Single mutations in a minibinder designed against a Micromonospora HIT family protein

The target is a histidine triad (HIT) family protein from Micromonospora.

Target sequence: MNLSCVFCSVTAGVTDPGVCLAVNNEFVVFPALHQRPNNRGHMLLVPAGHVGGIADVPPEKAGPMLAALQVTTQAVKAAFGASGTTVRLNLGPPAQDIFHLHWHIIPRYVGDDFNSAKSSEVPLNERLQLTAKLGQHLVRRASTRVRK

Starting binder sequence: SVAEARIEIAEQLLLNIAPDGDNSELYRKQLANIAKVFDEEDRAELKRKIKENGIDADKMLAILDRVLARLQ

Folding the sequences together gives this model.
């Protein structure tokens, strides 16, 4: 927990309280610190417990991981009105810079300049607004009370 | 603002803490993490938003009260 891992700190609610939402019992989601100007809603899907890379995921968490990916890609698409999503995983240096497993889930649009646009850091209030917008579309259960 | 966004997220977490939800422990922990940084004005505003939405307000307030009690 207090291993200097920033994603453990975010998941625990020590860093940026409120930015992180549960997707299921095993996985949480929060906005990336950097956002592309035409692809706002870039999310990181991470295991709640610290796991360095995909090879370290225990077999019993594979199902919850796939379920979290399914739910989160659909929610990102709906919340941000995206045509599709880019889903990617960077594993090991030099690709991975934080050694807590994190799936990138990025809303995509026709003509979004994805490959040429540069990401920039987004302040906490805007990241919390992205979280709130995503949360409106994270439906965990069929429930009559979720009608807003 | 940061406070307004956190209040909205807290309301969403309460809506997702169904009595029958298998995720409720993790959602309750996340609600507690937000509530730790609420002042009394933030807490009052969240309670007002819950009451204004009507549906399941009593259940949501009970959950929030239990979470707040554990933070003492």
């Amino acid at each position: 927990m207090n291993l200097s891992c920033v994603f453990c700190s975010v998941t625990a609610g020590v860093t940026d309280p409120g930015v992180c939402l549960a997707v299921n019992n095993e996985f949480v989601v929060f906005p990336a610190l950097h956002q592309r100007p035409n692809n706002r809603g870039h999310m990181l899907l991470v295991p709640a417990g610290h796991v360095g890379g995909i090879a370290d995921v225990p077999p019993e968490k594979a199902g919850p991981m796939l379920a979290a990916l399914q739910v989160t890609t659909q929610a990102v698409k709906a919340a941000f009105g995206a045509s599709g999503t880019t889903v990617r995983l960077n594993l090991g240096p030099p690709a991975q810079d934080i050694f807590h497993l994190h799936w990138h889930i990025i809303p995509r649009y026709v003509g979004d300049d994805f490959n040429s646009a540069k990401s920039s850091e987004v302040p906490l209030n805007e990241r919390l607004q992205l979280t709130a917008k995503l949360g409106q579309h994270l439906v965990r259960r069929a429930s009559t009370r979720v009608r807003k | 603002s940061v406070a307004e966004a956190r209040i909205e997220i807290a309301e969403q977490l309460l809506l997702n803490i169904a009595p029958d939800g298998d995720n409720s422990e993790l959602y309750r922990k996340q609600l507690a993490n937000i509530a730790k940084v609420f002042d009394e004005e933030d807490r009052a505003e969240l309670k007002r938003k819950i009451k204004e939405n009507g549906i399941d307000a009593d259940k949501m307030l009970a959950i929030l009260d239990r979470v707040l009690a554990r933070l003492q």

All structures here are predictions, and each effect on binding is judged by a computed interface score rather than by experiment.

Trial 1 puts arginine in place of Leu13, which lies in the binder's first helix and rests against target Leu21. The variant ranks far lower than the starting design, which remains the current lead. No reliable bound arrangement is predicted, probably because a long, charged side chain is hard to accommodate beside this nonpolar target residue.

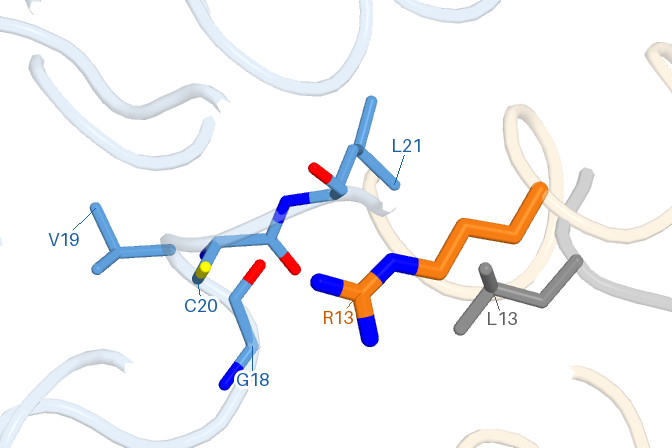
Arginine (orange) in place of binder Leu13 (gray), overlaid on the earlier design's pose, with target Gly18, Val19, Cys20 and Leu21 in blue. In every panel, a dashed line is a polar contact in that particular model; only those that persist from model to model count as bonds in the text.

Trial 2 has tyrosine in place of Glu8, a first-helix residue that touches target Ala132 and hydrogen bonds to target Gln136. It is markedly inferior by the score. Tyrosine keeps both interactions and also lies against Gln136, but binder Gln12 loses its hydrogen bond to the Ala132 backbone. The ring may disturb this neighbor, one helical turn away.

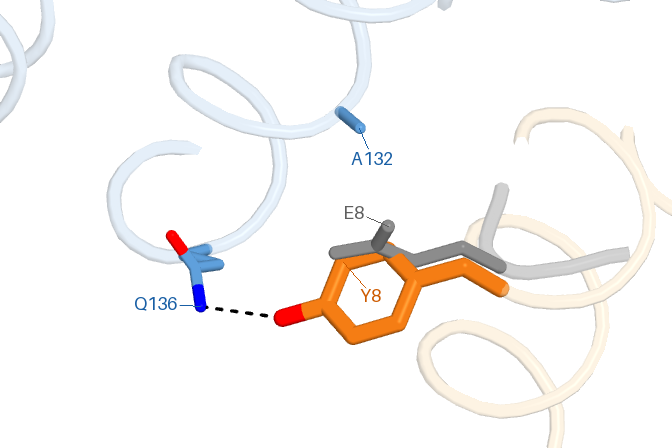
Tyrosine in place of binder Glu8, with target Ala132 and Gln136.

In trial 3, glutamate stands in place of Gln12, which contacts target Ala132 and Gly135 and hydrogen bonds to the Ala132 backbone. The design ranks far lower and cannot be placed on the target with confidence. Glutamate has nearly the shape of glutamine, but it is charged and cannot donate a hydrogen bond to a backbone carbonyl, which may account for the drop.

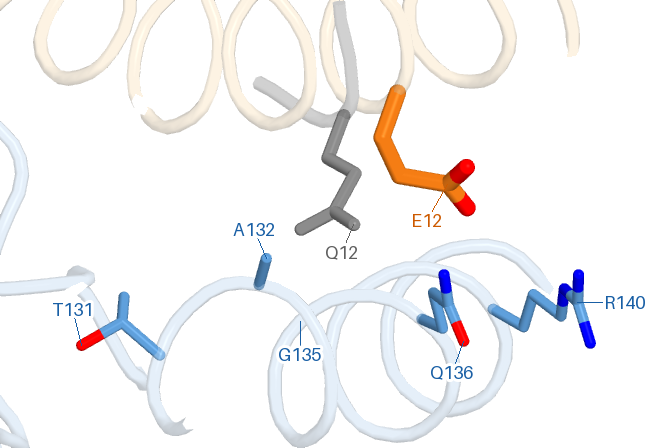
Glutamate in place of binder Gln12, with target Thr131, Ala132, Gly135, Gln136 and Arg140.

Trial 4 tests tyrosine in place of Val37, where the binder's second helix meets Pro17 in a target loop. By the score, it is greatly inferior to the current lead. Its position on the target is uncertain, so contacts offer no explanation, although the ring may simply be too large for the space beside the proline.

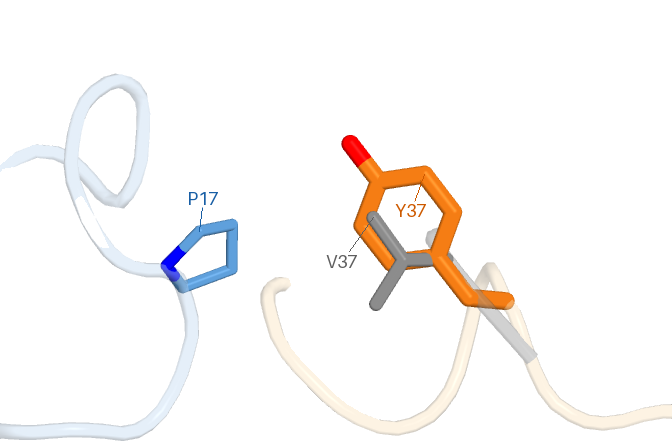
Tyrosine in place of binder Val37, with target Pro17.

Trial 5 introduces arginine in place of Gln30, a second-helix residue that lies over target Leu21 and Ala22 and hydrogen bonds to the Ala22 backbone. This mutation ranks much lower. No dependable model of the complex emerges, and a plausible reason is that the close approach to this target strand leaves little room for a longer, charged side chain.

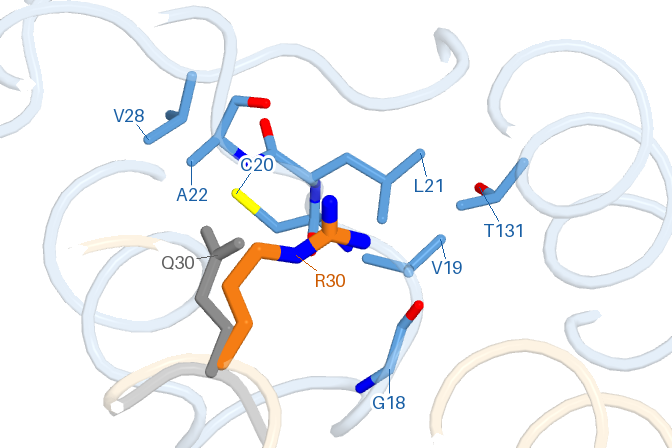
Arginine in place of binder Gln30, overlaid on the earlier design's pose, with target residues including Cys20, Leu21, Ala22 and Val28.

Trial 6 carries phenylalanine in place of Arg6, which reaches from the first helix to target Pro17 and Leu128 and hydrogen bonds to the Pro17 backbone. The variant is far inferior by the score, and its binding mode is unresolved. Although both partners have nonpolar side chains, a rigid ring with no hydrogen bond donor appears to be a poor substitute for arginine.

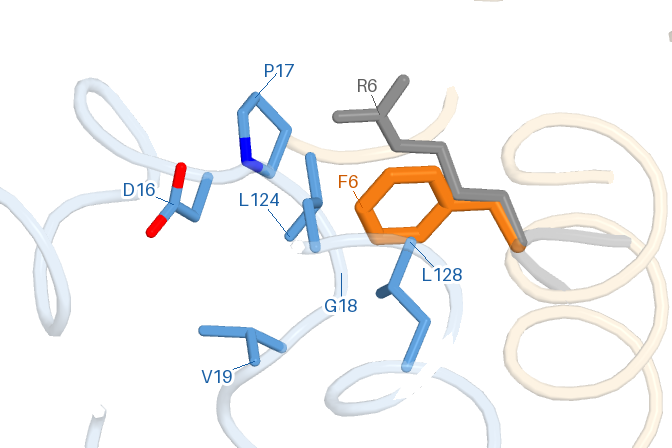
Phenylalanine in place of binder Arg6, overlaid on the earlier design's pose, with target residues including Asp16, Pro17, Leu124 and Leu128.

In trial 7, the mutation is aspartate in place of Tyr27, a second-helix residue that covers target Ala22 and hydrogen bonds to its backbone. It ranks far lower. The binder shifts, and Asp27 forms a salt bridge with target Arg140, while binder Glu8 loses its hold on target Ala132 and Gln136 and binder Gln12 loses its hydrogen bond. The new charge pair apparently cannot make up for the missing ring and the loosened first helix.

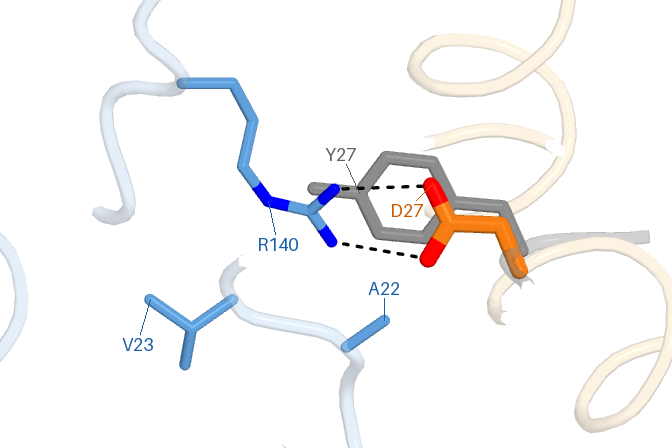
Aspartate in place of binder Tyr27, with target Ala22, Val23 and Arg140.

Trial 8 puts lysine in place of Pro19, which sits in the loop between the first two binder helices and has no consistent contact with the target. The result ranks lower. Lysine finds no lasting partner either, and binder Val37 parts from target Pro17. The effect seems indirect, perhaps because proline's rigidity helps to position the second helix.

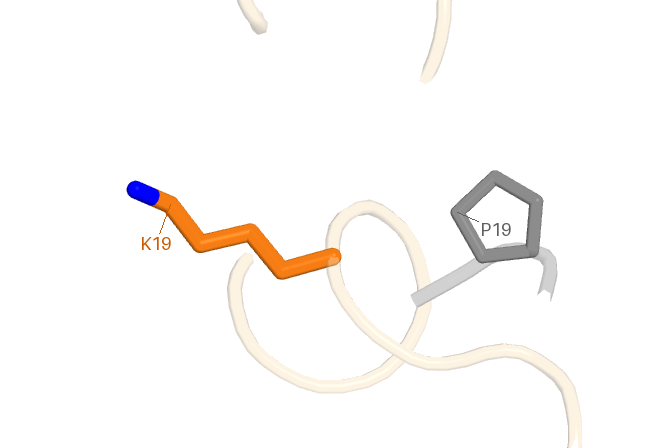
Lysine in place of binder Pro19, with the earlier binder overlaid on the new pose and no target residue near enough to draw.

Trial 9 uses asparagine in place of Gln30, the binder residue that contacts target Leu21 and Ala22 and bonds to the Ala22 backbone. It is inferior by the score. Asparagine retains the hydrogen bond and the Leu21 contact but no longer packs against Ala22, suggesting that the extra methylene of glutamine helps to fill this space.

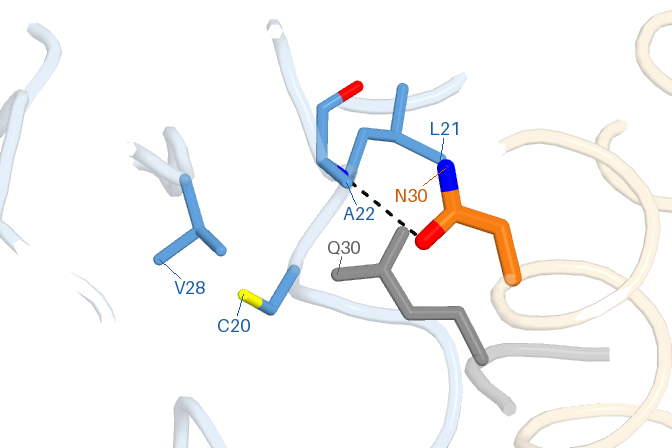
Asparagine in place of binder Gln30, with target Cys20, Leu21, Ala22 and Val28.

Trial 10 has glutamate in place of Arg6, which spans target Pro17 and Leu128 and bonds to the Pro17 backbone. The design ranks much lower, with no trustworthy placement on the target. Like phenylalanine, glutamate cannot donate the hydrogen bond that arginine makes, and its negative charge may also be unfavorable near target Asp16.

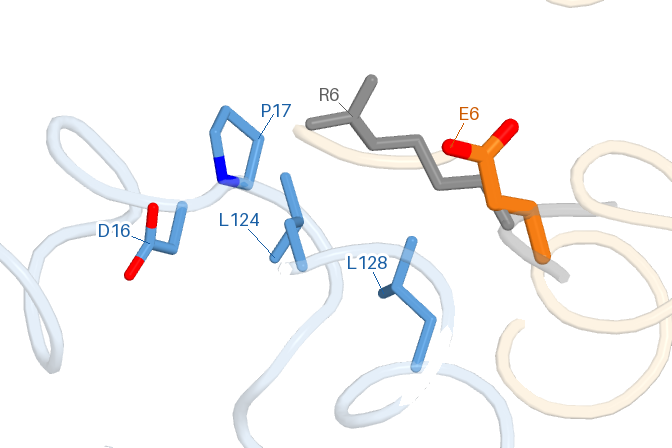
Glutamate in place of binder Arg6, with target Asp16, Pro17, Leu124 and Leu128.

Trial 11 tests valine in place of Leu13, the first-helix residue resting against target Leu21. The variant ranks higher and becomes the current lead. Valine only grazes Leu21, but binder Asn16 gains hydrogen bonds to the backbones of target Leu138 and Arg140, and its own backbone also bonds to Arg140. A smaller side chain that is still nonpolar may let the end of the helix settle closer to the target.

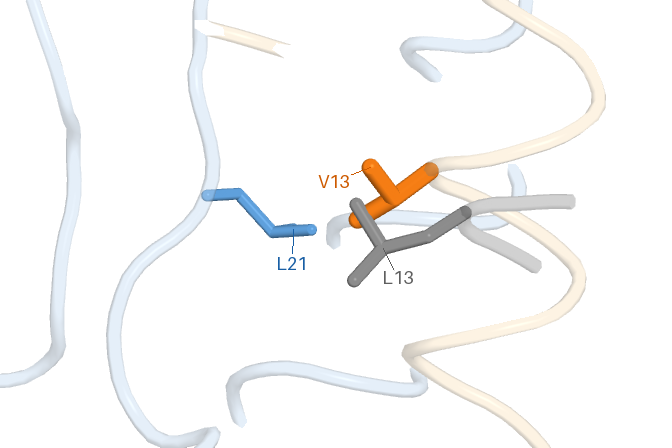
Valine in place of binder Leu13, with target Leu21.

Trial 12, built on the Val13 design, introduces histidine in place of Asn23, a binder loop residue that hydrogen bonds to target Asn25 through both side chain and backbone. It is inferior to the current lead by the score. Histidine scarcely reaches Asn25, and binder Asn16 loses its bond to target Leu138 and its packing against target Val139 and Arg140. The compact amide probably anchors the loop in a way that the ring cannot.

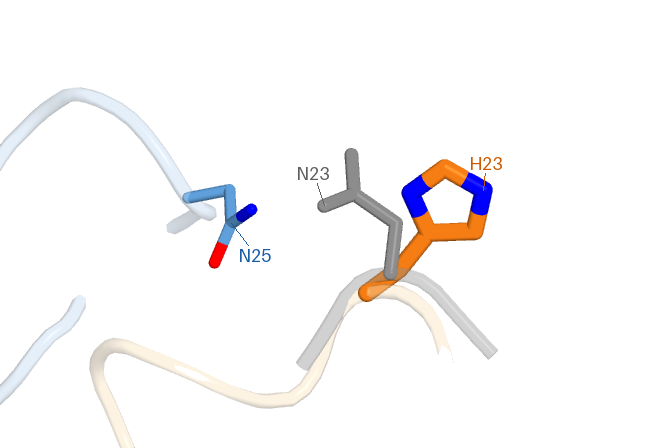
Histidine in place of binder Asn23, with target Asn25.

In trial 13, methionine stands in place of Asn16, which lies toward the end of the first helix, hydrogen bonds to target Leu138 and Arg140, and touches target Val139 and Arg140. This design is superior by the score and becomes the current lead, carrying both Val13 and Met16. Methionine gives up the hydrogen bonds and nestles against Leu138 and Val139. Binder Arg6 regains its packing against target Pro17 and binder Gln12 reaches Val139, while binder Pro19 and Tyr27 lose contact with target Arg141 and Arg140, respectively. This hydrophobic end of the target helix seems better served by a flexible nonpolar side chain than by an amide, which must shed water to form its bonds.

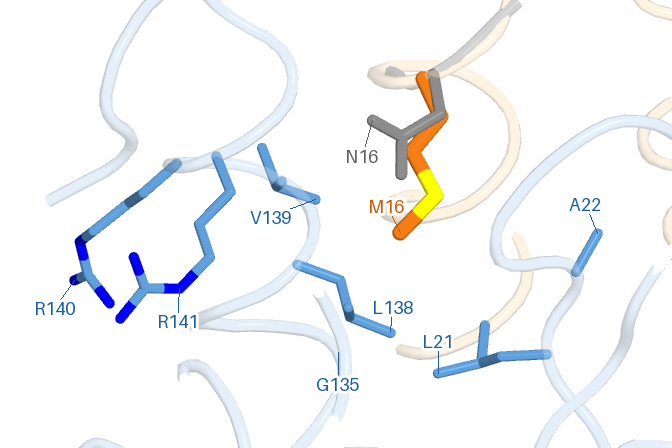
Methionine in place of binder Asn16, with target residues including Leu138, Val139, Arg140 and Arg141.

Trial 14 puts arginine in place of Leu15, a first-helix residue lying against target Val139. It ranks lower than the current lead. Arginine still touches Val139, and binder Ser24 gains a hydrogen bond to target Asn25, but the backbones of binder Asn23, Glu25 and Leu26 all lose theirs to that residue. The cost probably lies in this rearrangement, although the contacts do not show how arginine causes it.

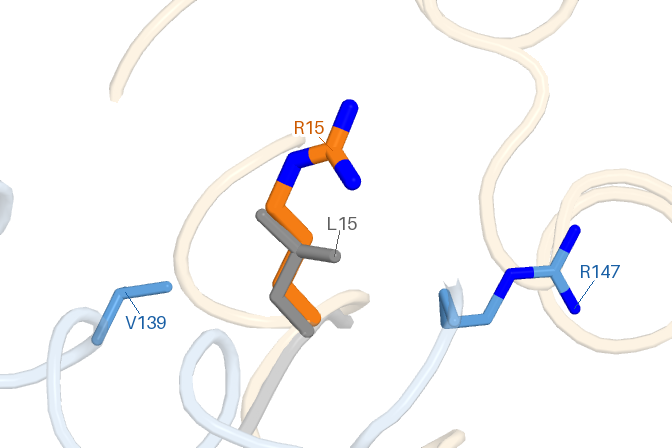
Arginine in place of binder Leu15, with target Val139 and Arg147.

Trial 15 carries phenylalanine in place of Leu26, a second-helix residue that sits among target Ala22, Asn25, Glu26, Val28 and Ala48 and bonds to Asn25 through its backbone. By the score, the variant is far inferior. That bond and the Glu26 contact disappear, as does the backbone bond from binder Glu25 to Asn25. Binder Arg6 and Met16 also stop packing against target Pro17 and Leu138, respectively, although binder Lys36 gains a bond to the backbone of target Gly13. The ring is probably too bulky for this hollow and unsettles the wider interface.

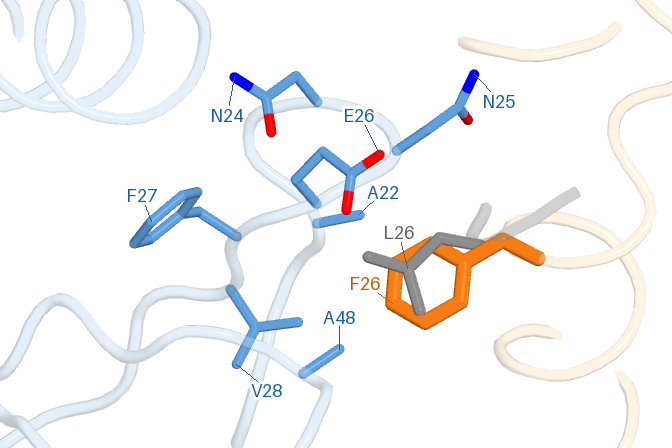
Phenylalanine in place of binder Leu26, with target residues including Ala22, Asn25, Glu26, Val28 and Ala48.

Trial 16 has asparagine in place of Ser24, a binder loop residue that only brushes target Asn25. The mutation ranks lower. Asparagine makes equally little contact, while binder Ile9 separates from target Leu21 and binder Asn33 loses a hydrogen bond to the backbone of target Thr11. Local contacts do not explain the result, though an altered loop shape might.

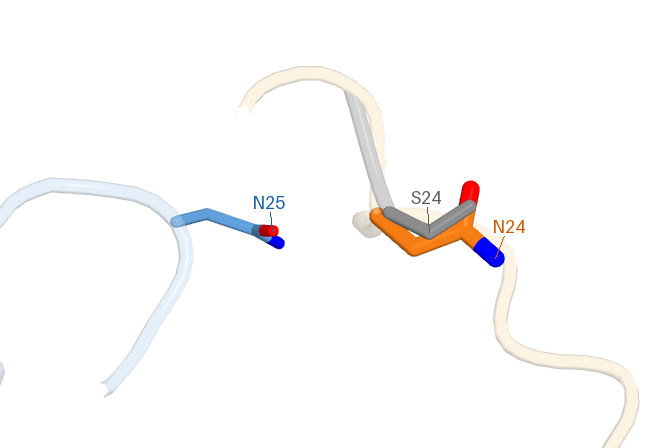
Asparagine in place of binder Ser24, with target Asn25.

Trial 17 tests tyrosine in place of Gln12, which now contacts target Ala132, Gly135 and Val139 and still bonds to the Ala132 backbone. It ranks far lower. Tyrosine keeps Gly135 and Val139 but loses Ala132 altogether. Binder Glu8 no longer bonds to target Gln136, and binder Arg6 and Met16 lose their packing against target Pro17 and Leu138. Together with the glutamate result, this suggests that the site needs both the size and the donor group of glutamine.

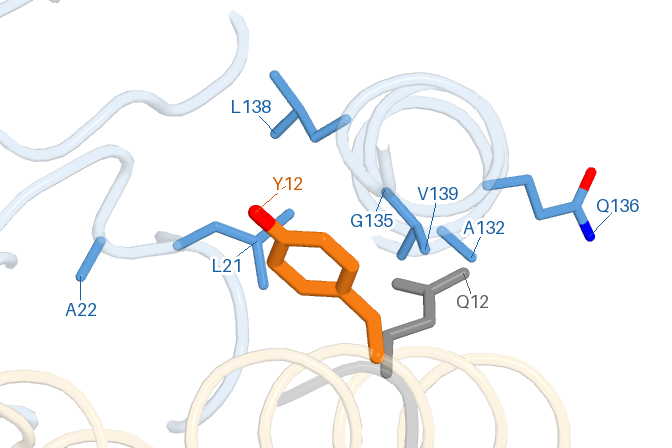
Tyrosine in place of binder Gln12, with target residues including Ala132, Gly135, Gln136 and Val139.

The best design overall is that of trial 13, with valine in place of Leu13 and methionine in place of Asn16. It ranks far higher than the starting design, and its interface is predicted with confidence.

Final binder sequence: SVAEARIEIAEQVLLMIAPDGDNSELYRKQLANIAKVFDEEDRAELKRKIKENGIDADKMLAILDRVLARLQ

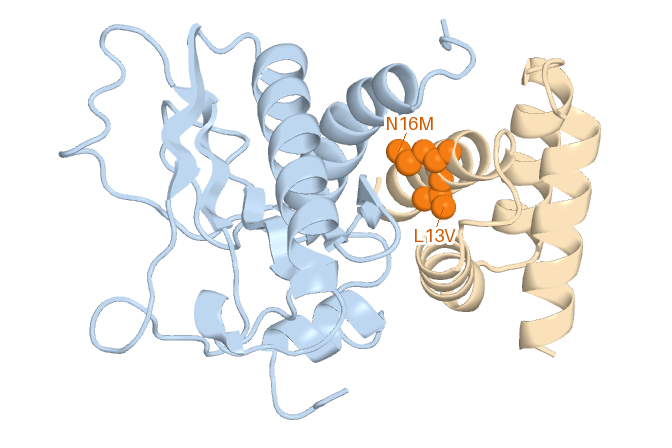
The final complex, with the target in pale blue, the binder in pale orange and the side chains of binder Val13 and Met16 as orange spheres.

The predictions favor a binder whose first helix lays mostly aliphatic side chains along the target helix running from Asn125 to Val139. Binder Val2, Ala5 and Ile9 gather around target Leu128, while binder Leu15 and Met16 cover target Val139, with Met16 also reaching target Leu138. Between these patches, binder position 13 does best with valine, the smallest residue tried there. Polar anchors appear equally important, with binder Arg6 and Gln12 donating hydrogen bonds to the backbones of target Pro17 and Ala132, and binder Glu8 pairing with target Gln136.

In the binder's loop and second helix, the predictions favor Asn23 and the nearby backbone holding target Asn25, leucine at position 26 beside target Val28 and Ala48, and a compact valine at position 37 against target Pro17. Binder Tyr27 covers target Ala22 and bonds to the backbone of target Val23, and binder Asn33 bonds to the backbones of target Thr11 and Ala12. Glutamine is preferred at binder position 30 in the starting design, although it is not among the final contacts. The changes to avoid are new aromatic rings at binder positions 6, 8, 12, 23, 26 and 37, new or reversed charges at positions 6, 12, 13, 15, 27 and 30, and the loop substitutions tried at Pro19 and Ser24, where even residues with little target contact appear to influence predicted binding.